# Editing a minibinder against a bacterial DUF1667 protein

A phenylalanine projects from a helix of the target, a bacterial DUF1667 domain-containing protein, offering an aromatic surface in a site rich in arginine.

Target sequence: MTELVCIVCPKGCHLFVDEQKDFAVTGQSCPRGEAYGREELISPIRTVTSTVRIEGALCRRCSVKTDRAIPKSLVFEAVRQLDGVLLHAPIREGQTVIAQVCGTDVCFVCTRDMEREDTYESVYSGLGSRDY

Starting minibinder: RKFSVKNYKKSENVKALLYEDEKEGAIILYLNKSKLSEEERNDATEDLVEFFKEETGLIVAVEEVEFDPKKVIEEDGVLIEFQ

The binder covers that residue, target Phe76, with Ala26, Ile28 and Ile59. Its third strand hydrogen bonds to target Thr49 and Ser50, while its helix presents acidic side chains to target Arg60 and Arg112.

Every structure and binding outcome here is computed, not measured. Each round edits the parent sequence, meaning the best design so far, and is compared with it.

## Round 1: Glu50His

Glu50His is predicted to impair binding. On the binder helix, Glu50 forms a salt bridge with target Arg60 and rests against Arg61. The variant cannot be placed reliably, but a shorter, mostly neutral histidine would probably lose the charge pairing.

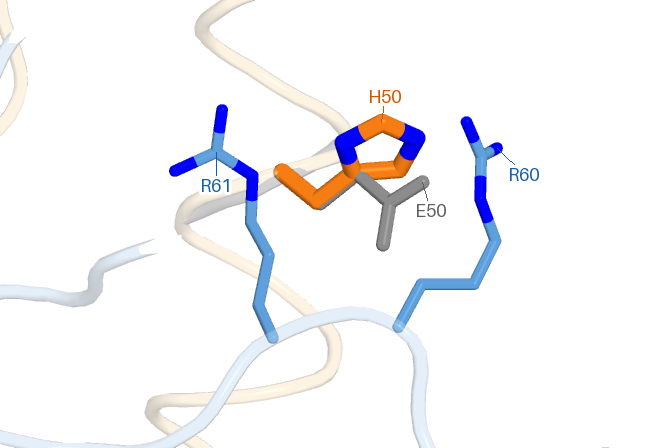
Glu50His is overlaid on the parent pose, with the old side chain gray, the new one orange, and target Arg60 and Arg61 blue. Throughout, dashed lines are the polar contacts of just the one model drawn; some don't hold up in repeat predictions, and the text doesn't count them.

## Round 2: Glu46Pro

With Glu46Pro, predicted binding is reduced. Binder Glu46 touches target Cys62, hydrogen bonds to the Ser63 backbone and pairs with Arg112. No dependable complex emerges, plausibly because proline removes the carboxylate and strains the helix.

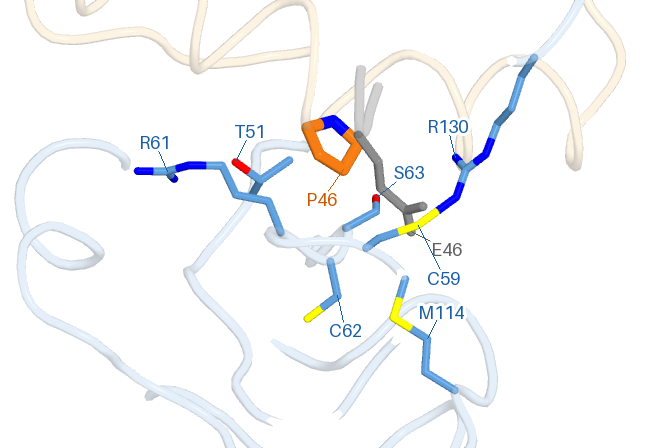
Glu46Pro is overlaid on the parent pose near target Arg61, Cys62 and Ser63.

## Round 3: Asp43Glu

The Asp43Glu variant is expected to be a much weaker binder. Asp43, on the binder helix, forms a salt bridge with target Arg112. Glutamate keeps the charge and adds a methylene, so reach may matter here, although the variant's placement is too uncertain to confirm this.

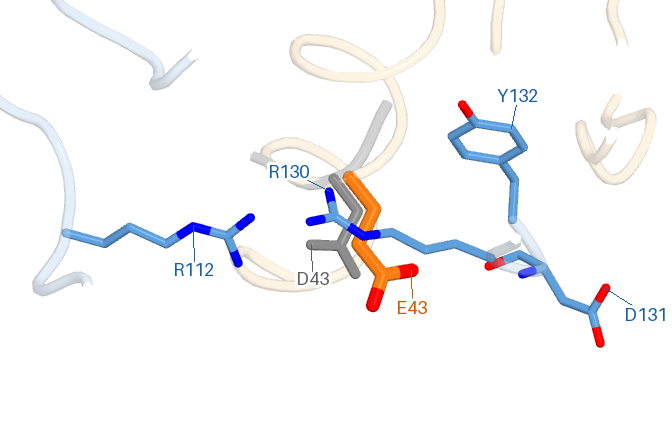
Asp43Glu is overlaid on the parent pose near target Arg112 and Arg130.

## Round 4: Ala26Val and Val60Trp

Together, Ala26Val and Val60Trp are predicted to impair binding severely. Binder Ala26 lies against target Phe76, and the backbone of binder Val60 hydrogen bonds to target Ser50. The variant has no convincing fit. Extra bulk on either strand could be responsible.

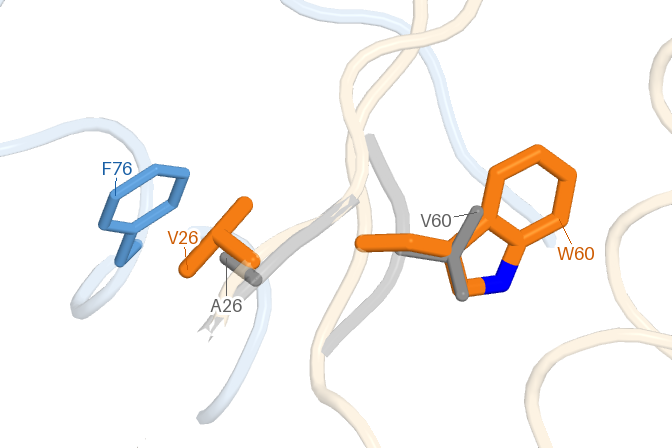
Ala26Val and Val60Trp are overlaid on the parent pose with target Phe76.

## Round 5: Ala44Gln and Glu50Tyr

With Ala44Gln and Glu50Tyr, predicted binding is greatly reduced. Binder Ala44 has no consistent target contact, whereas Glu50 pairs with target Arg60. The new contacts are uncertain. Losing the acid would fit round 1, but the glutamine may contribute too.

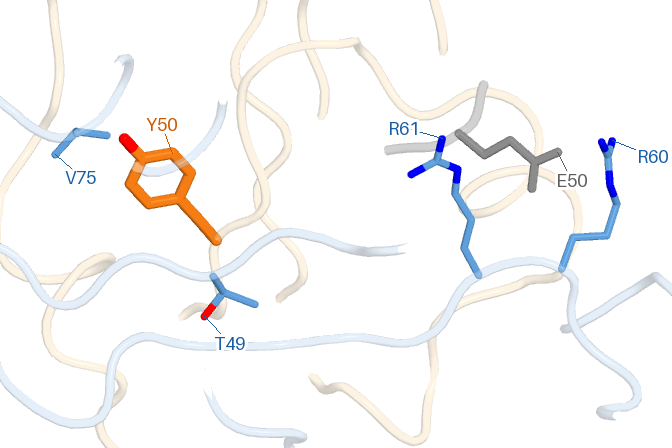
Glu50Tyr is overlaid on the parent pose near target Arg60 and Arg61.

## Round 6: Asn42Glu

Asn42Glu is expected to give a weaker binder. From the binder helix, Asn42 hydrogen bonds to target Thr111 and leans on Arg112. The variant's position is unresolved, but glutamate cannot donate a hydrogen bond as the amide can, which may outweigh any attraction to the arginine.

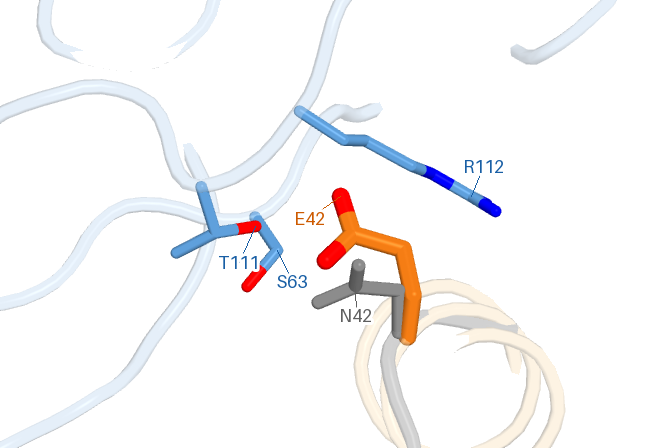
Asn42Glu is overlaid on the parent pose near target Ser63, Thr111 and Arg112.

## Round 7: Glu46Trp

Glu46Trp is predicted to impair binding sharply. No trustworthy arrangement is found. A bulky indole seems ill suited to replace a carboxylate that engages both the target's Ser63 backbone and its Arg112.

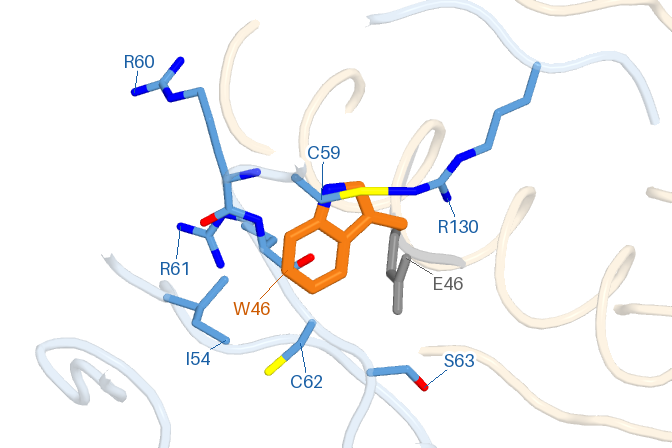
Glu46Trp is overlaid on the parent pose near target Arg61, Cys62 and Ser63.

## Round 8: Lys71Trp

Lys71Trp is predicted to improve binding. The lysine, in a binder loop, has no lasting target contact, while tryptophan reaches target His14. Elsewhere, binder Asp21 and Glu24 gain contact with target Phe76, and the Glu24 backbone hydrogen bonds to target Arg80. The benefit could reflect these contacts or simply the removal of a positive charge. The edit joins the parent sequence.

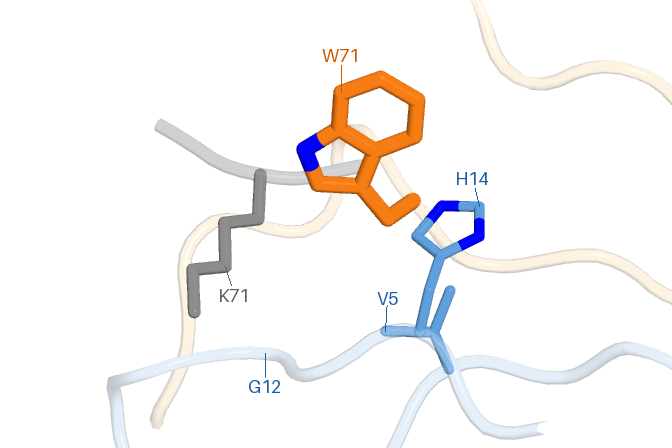
Lys71Trp is shown near target Val5, Gly12 and His14, with the earlier binder overlaid on the new pose.

## Round 9: Glu46His and Trp71Thr

Combining Glu46His and Trp71Thr is expected to give a far weaker binder. The edits remove the acid facing target Ser63 and Arg112 and the ring touching target His14, leaving the complex poorly defined. Earlier rounds make binder position 46 the likelier cause, though it is not isolated here.

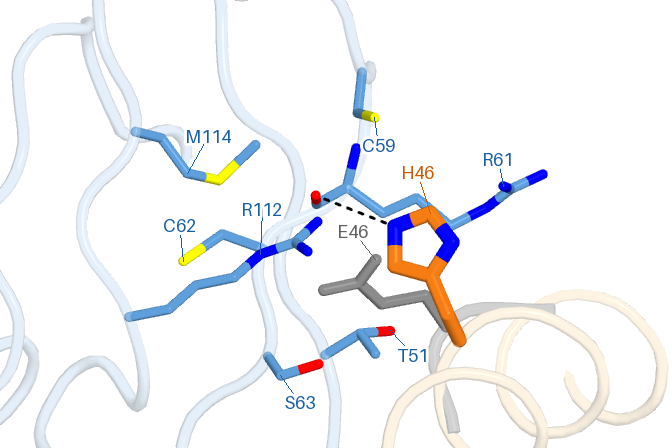
Glu46His is shown near target Cys62, Ser63 and Arg112.

## Round 10: Thr45Asn and Phe67Asn

With Thr45Asn and Phe67Asn, predicted binding is sharply reduced. Thr45, on the binder helix, only grazes target Thr49, Ser50, Thr51 and Ser63, while Phe67, in a binder loop, rests on target Val5 and Ile7. The variant cannot be positioned with confidence. Lost hydrophobic contact and asparagine's modest helix propensity are both plausible causes.

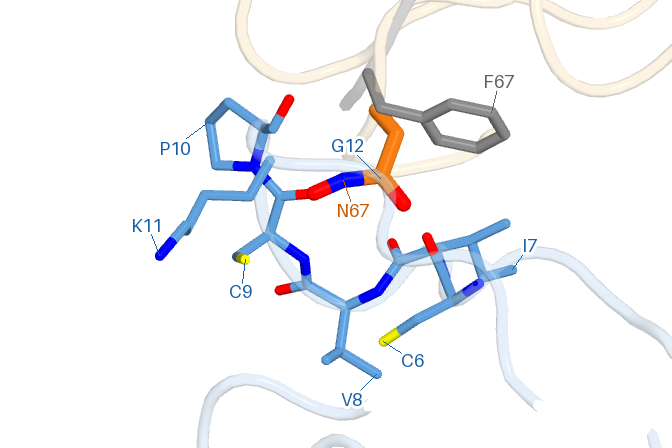
Phe67Asn is shown beside the target segment from Cys6 to Gly12.

## Round 11: Ile59Pro

Ile59Pro is predicted to impair binding greatly. Binder Ile59 extends from a loop onto target Phe76, Val79 and Arg80. Although the new geometry is uncertain, proline probably covers less of this patch and restricts the backbone leading into the third strand.

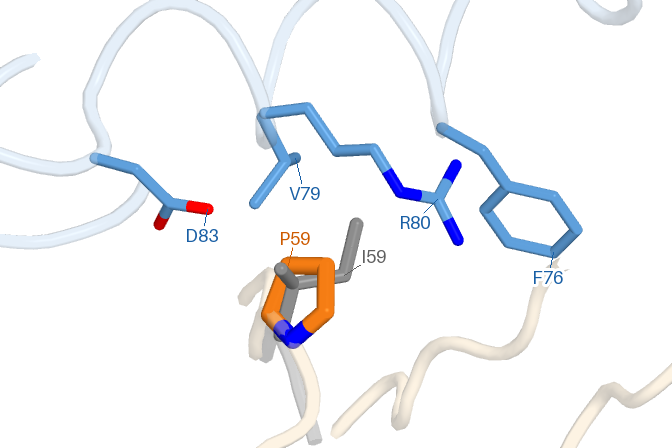
Ile59Pro is shown near target Phe76, Val79 and Arg80.

## Round 12: Ala26Met and Phe67Lys

The variant carrying Ala26Met and Phe67Lys is expected to be a much weaker binder. Binder Met26 reaches target Val75 as well as Phe76, while binder Lys67 leaves target Val5 and Ile7 for Gly12. The binder shifts, bringing its Asp43 into a salt bridge with target Arg130 and its Ala44 against target Tyr132.

Meanwhile, binder Asp21 and Ile28 lose target Phe76, and binder Glu24 loses its backbone hydrogen bond to target Arg80. The new contacts apparently do not compensate, and either edit could drive the shift.

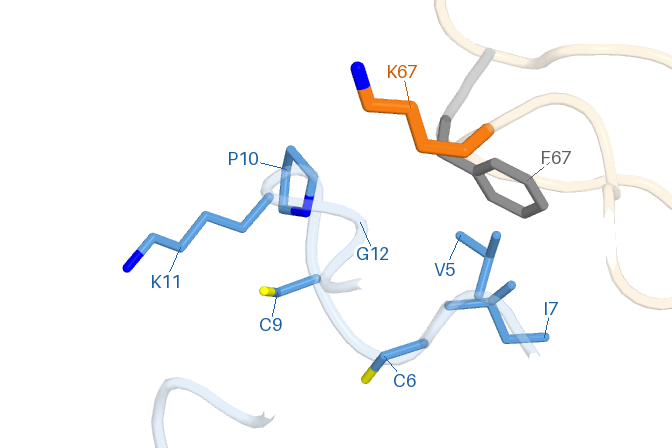
Phe67Lys is shown near target Val5, Ile7 and Gly12.

## Round 13: Trp71Asn

With Trp71Asn, predicted binding is essentially unchanged. The contact with target His14 disappears, along with the other gains of round 8, while binder Glu75 forms a salt bridge with target Lys72. That bridge may compensate, or removing lysine may have mattered more than adding a ring. The parent sequence keeps Trp71.

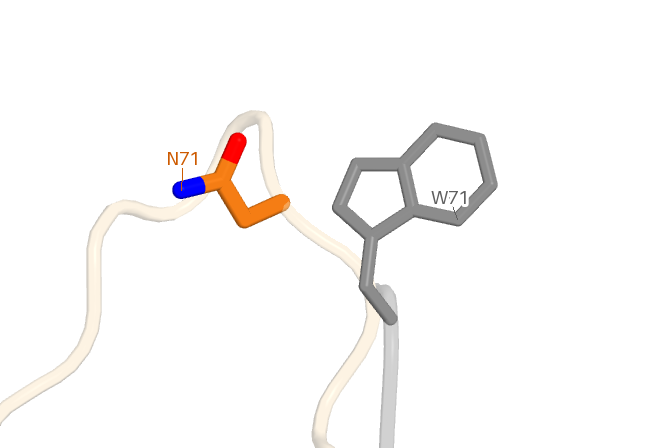
Trp71Asn is shown with the earlier binder overlaid on the new pose and no target residue near enough to draw.

## Round 14: Lys53Leu and Phe67Leu

With Lys53Leu and Phe67Leu, predicted binding is improved. On the binder helix, Lys53 lies against target Arg61, which Leu53 only brushes. Binder Leu67 retains target Ile7 but gives up Val5. Also lost are the contact of binder Asp21 with target Phe76, the backbone hydrogen bond of binder Glu24 to target Arg80, and the salt bridge of binder Glu39 with target Arg112.

These contacts do not explain the gain. Removing a positive charge beside an arginine may help, but neither edit is tested alone. Both carry forward.

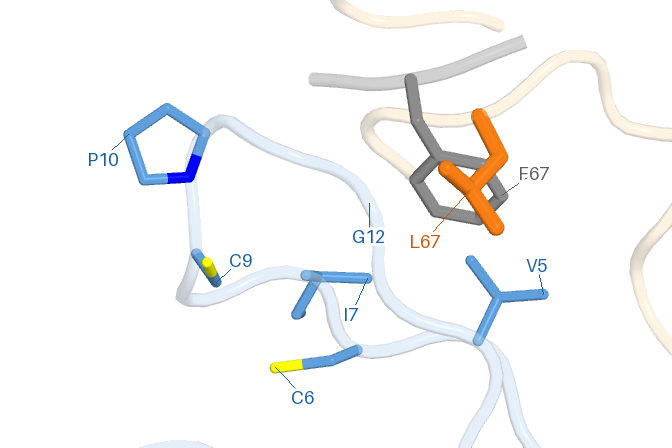
Phe67Leu is shown near target Val5 and Ile7.

## Round 15: Glu39Gly and Val60Phe

Glu39Gly and Val60Phe together are predicted to impair binding severely. Binder Glu39 only skims target Arg112, and binder Val60 bonds through its backbone to target Ser50. No reliable complex results. Glycine may loosen the helix, or an aromatic residue at position 60 may disturb strand pairing, as is possible in round 4.

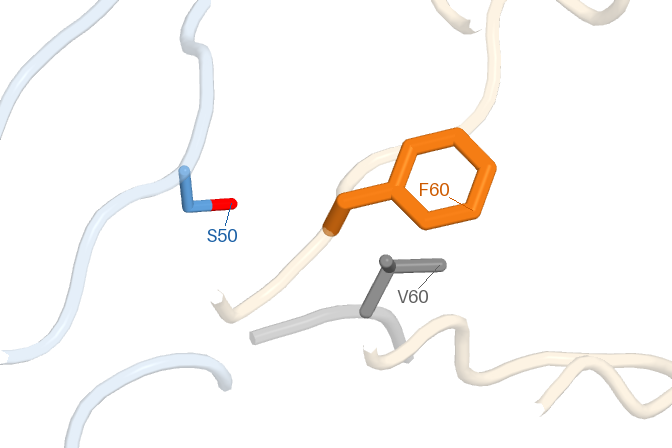
Val60Phe is shown beside target Ser50.

## Round 16: Glu74Tyr

With Glu74Tyr, predicted binding is greatly reduced. Glu74, in a binder loop, has no persistent target contact, and tyrosine makes only glancing contact with target Glu3, Arg46 and Lys72. This hardly explains so large an effect, though longer-range attraction to the basic residues may be lost.

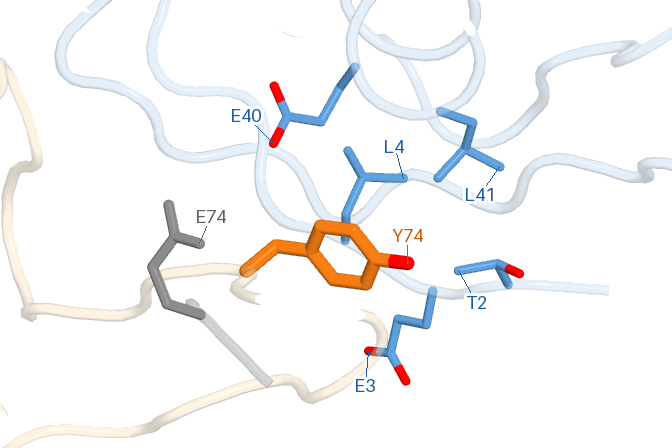
Glu74Tyr is shown near target Thr2, Glu3 and Leu4, with the earlier binder overlaid on the new pose.

## Round 17: Glu63Tyr

The Glu63Tyr variant is expected to be a stronger binder. On the binder's third strand, Glu63 lies against target Arg46 and forms a salt bridge with it. Tyrosine gives up the bridge but stays against the arginine and also reaches target Val48 and Val75. Covering these nonpolar side chains probably outweighs the lost charge pair. The edit enters the parent sequence.

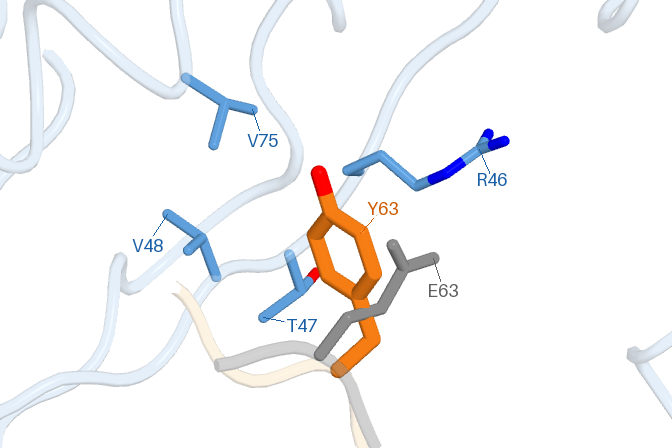
Glu63Tyr is shown near target Arg46, Val48 and Val75.

## Round 18: Glu46Pro

In the updated parent sequence, Glu46Pro is predicted to impair binding severely. Proline still touches target Arg61 but loses Cys62, Ser63 and Arg112. Binder Tyr19 also leaves target Phe76, and binder Glu24 trades its salt bridge with target Arg80 for a backbone hydrogen bond. These losses support the idea that Glu46 anchors the helix, and it is retained.

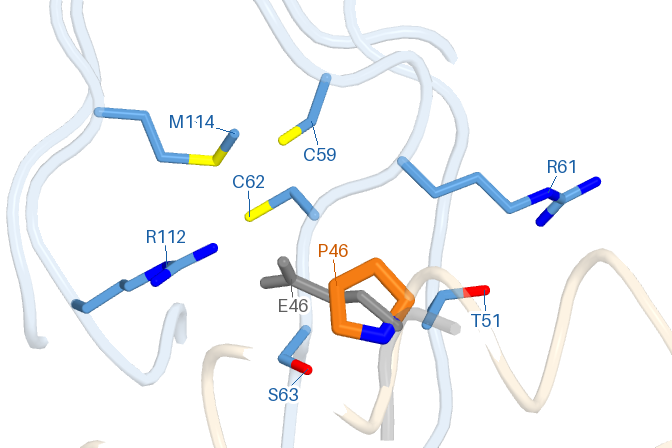
Glu46Pro is shown near target Arg61, Cys62, Ser63 and Arg112.

## The final design and what the target favors

The best design comes from round 17 and carries Lys53Leu, Glu63Tyr, Phe67Leu and Lys71Trp. It is expected to be a much stronger binder than the starting design.

Final sequence: RKFSVKNYKKSENVKALLYEDEKEGAIILYLNKSKLSEEERNDATEDLVEFFLEETGLIVAVYEVELDPKWVIEEDGVLIEFQ

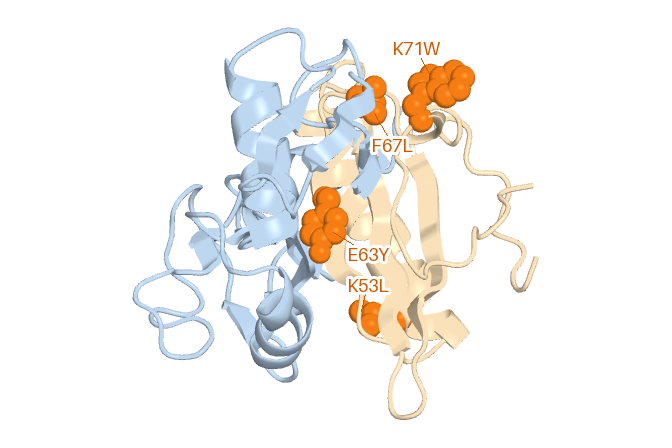
The final complex is shown with the target pale blue, the binder pale orange and the side chains that differ from the start as orange spheres.

The predictions favor an acidic binder helix with precisely placed polar groups: Glu46 for target Ser63 and Arg112, the short Asp43 for target Arg112, Glu50 for target Arg60, and neutral Asn42 for target Thr111. In the final model, binder Glu24, Glu54 and Glu74 also pair with target Arg80, Arg60 and Lys72, respectively.

Around target Phe76, they favor the nonpolar cover of binder Tyr19, Ala26, Ile28 and Ile59. Binder Val60 and Val62 supply backbone hydrogen bonds, and aromatic Tyr63 extends the cover to target Val48 and Val75. Leucines at binder positions 53 and 67 are favored as a pair, while position 71 accepts tryptophan or asparagine.

The predictions argue against replacing the helix's anchoring acids, making binder position 42 acidic, putting proline at 46 or 59, or placing tyrosine at 74. Larger residues at binder positions 26 and 60 and polar ones at 67 also look unfavorable, though that evidence comes only from combined edits.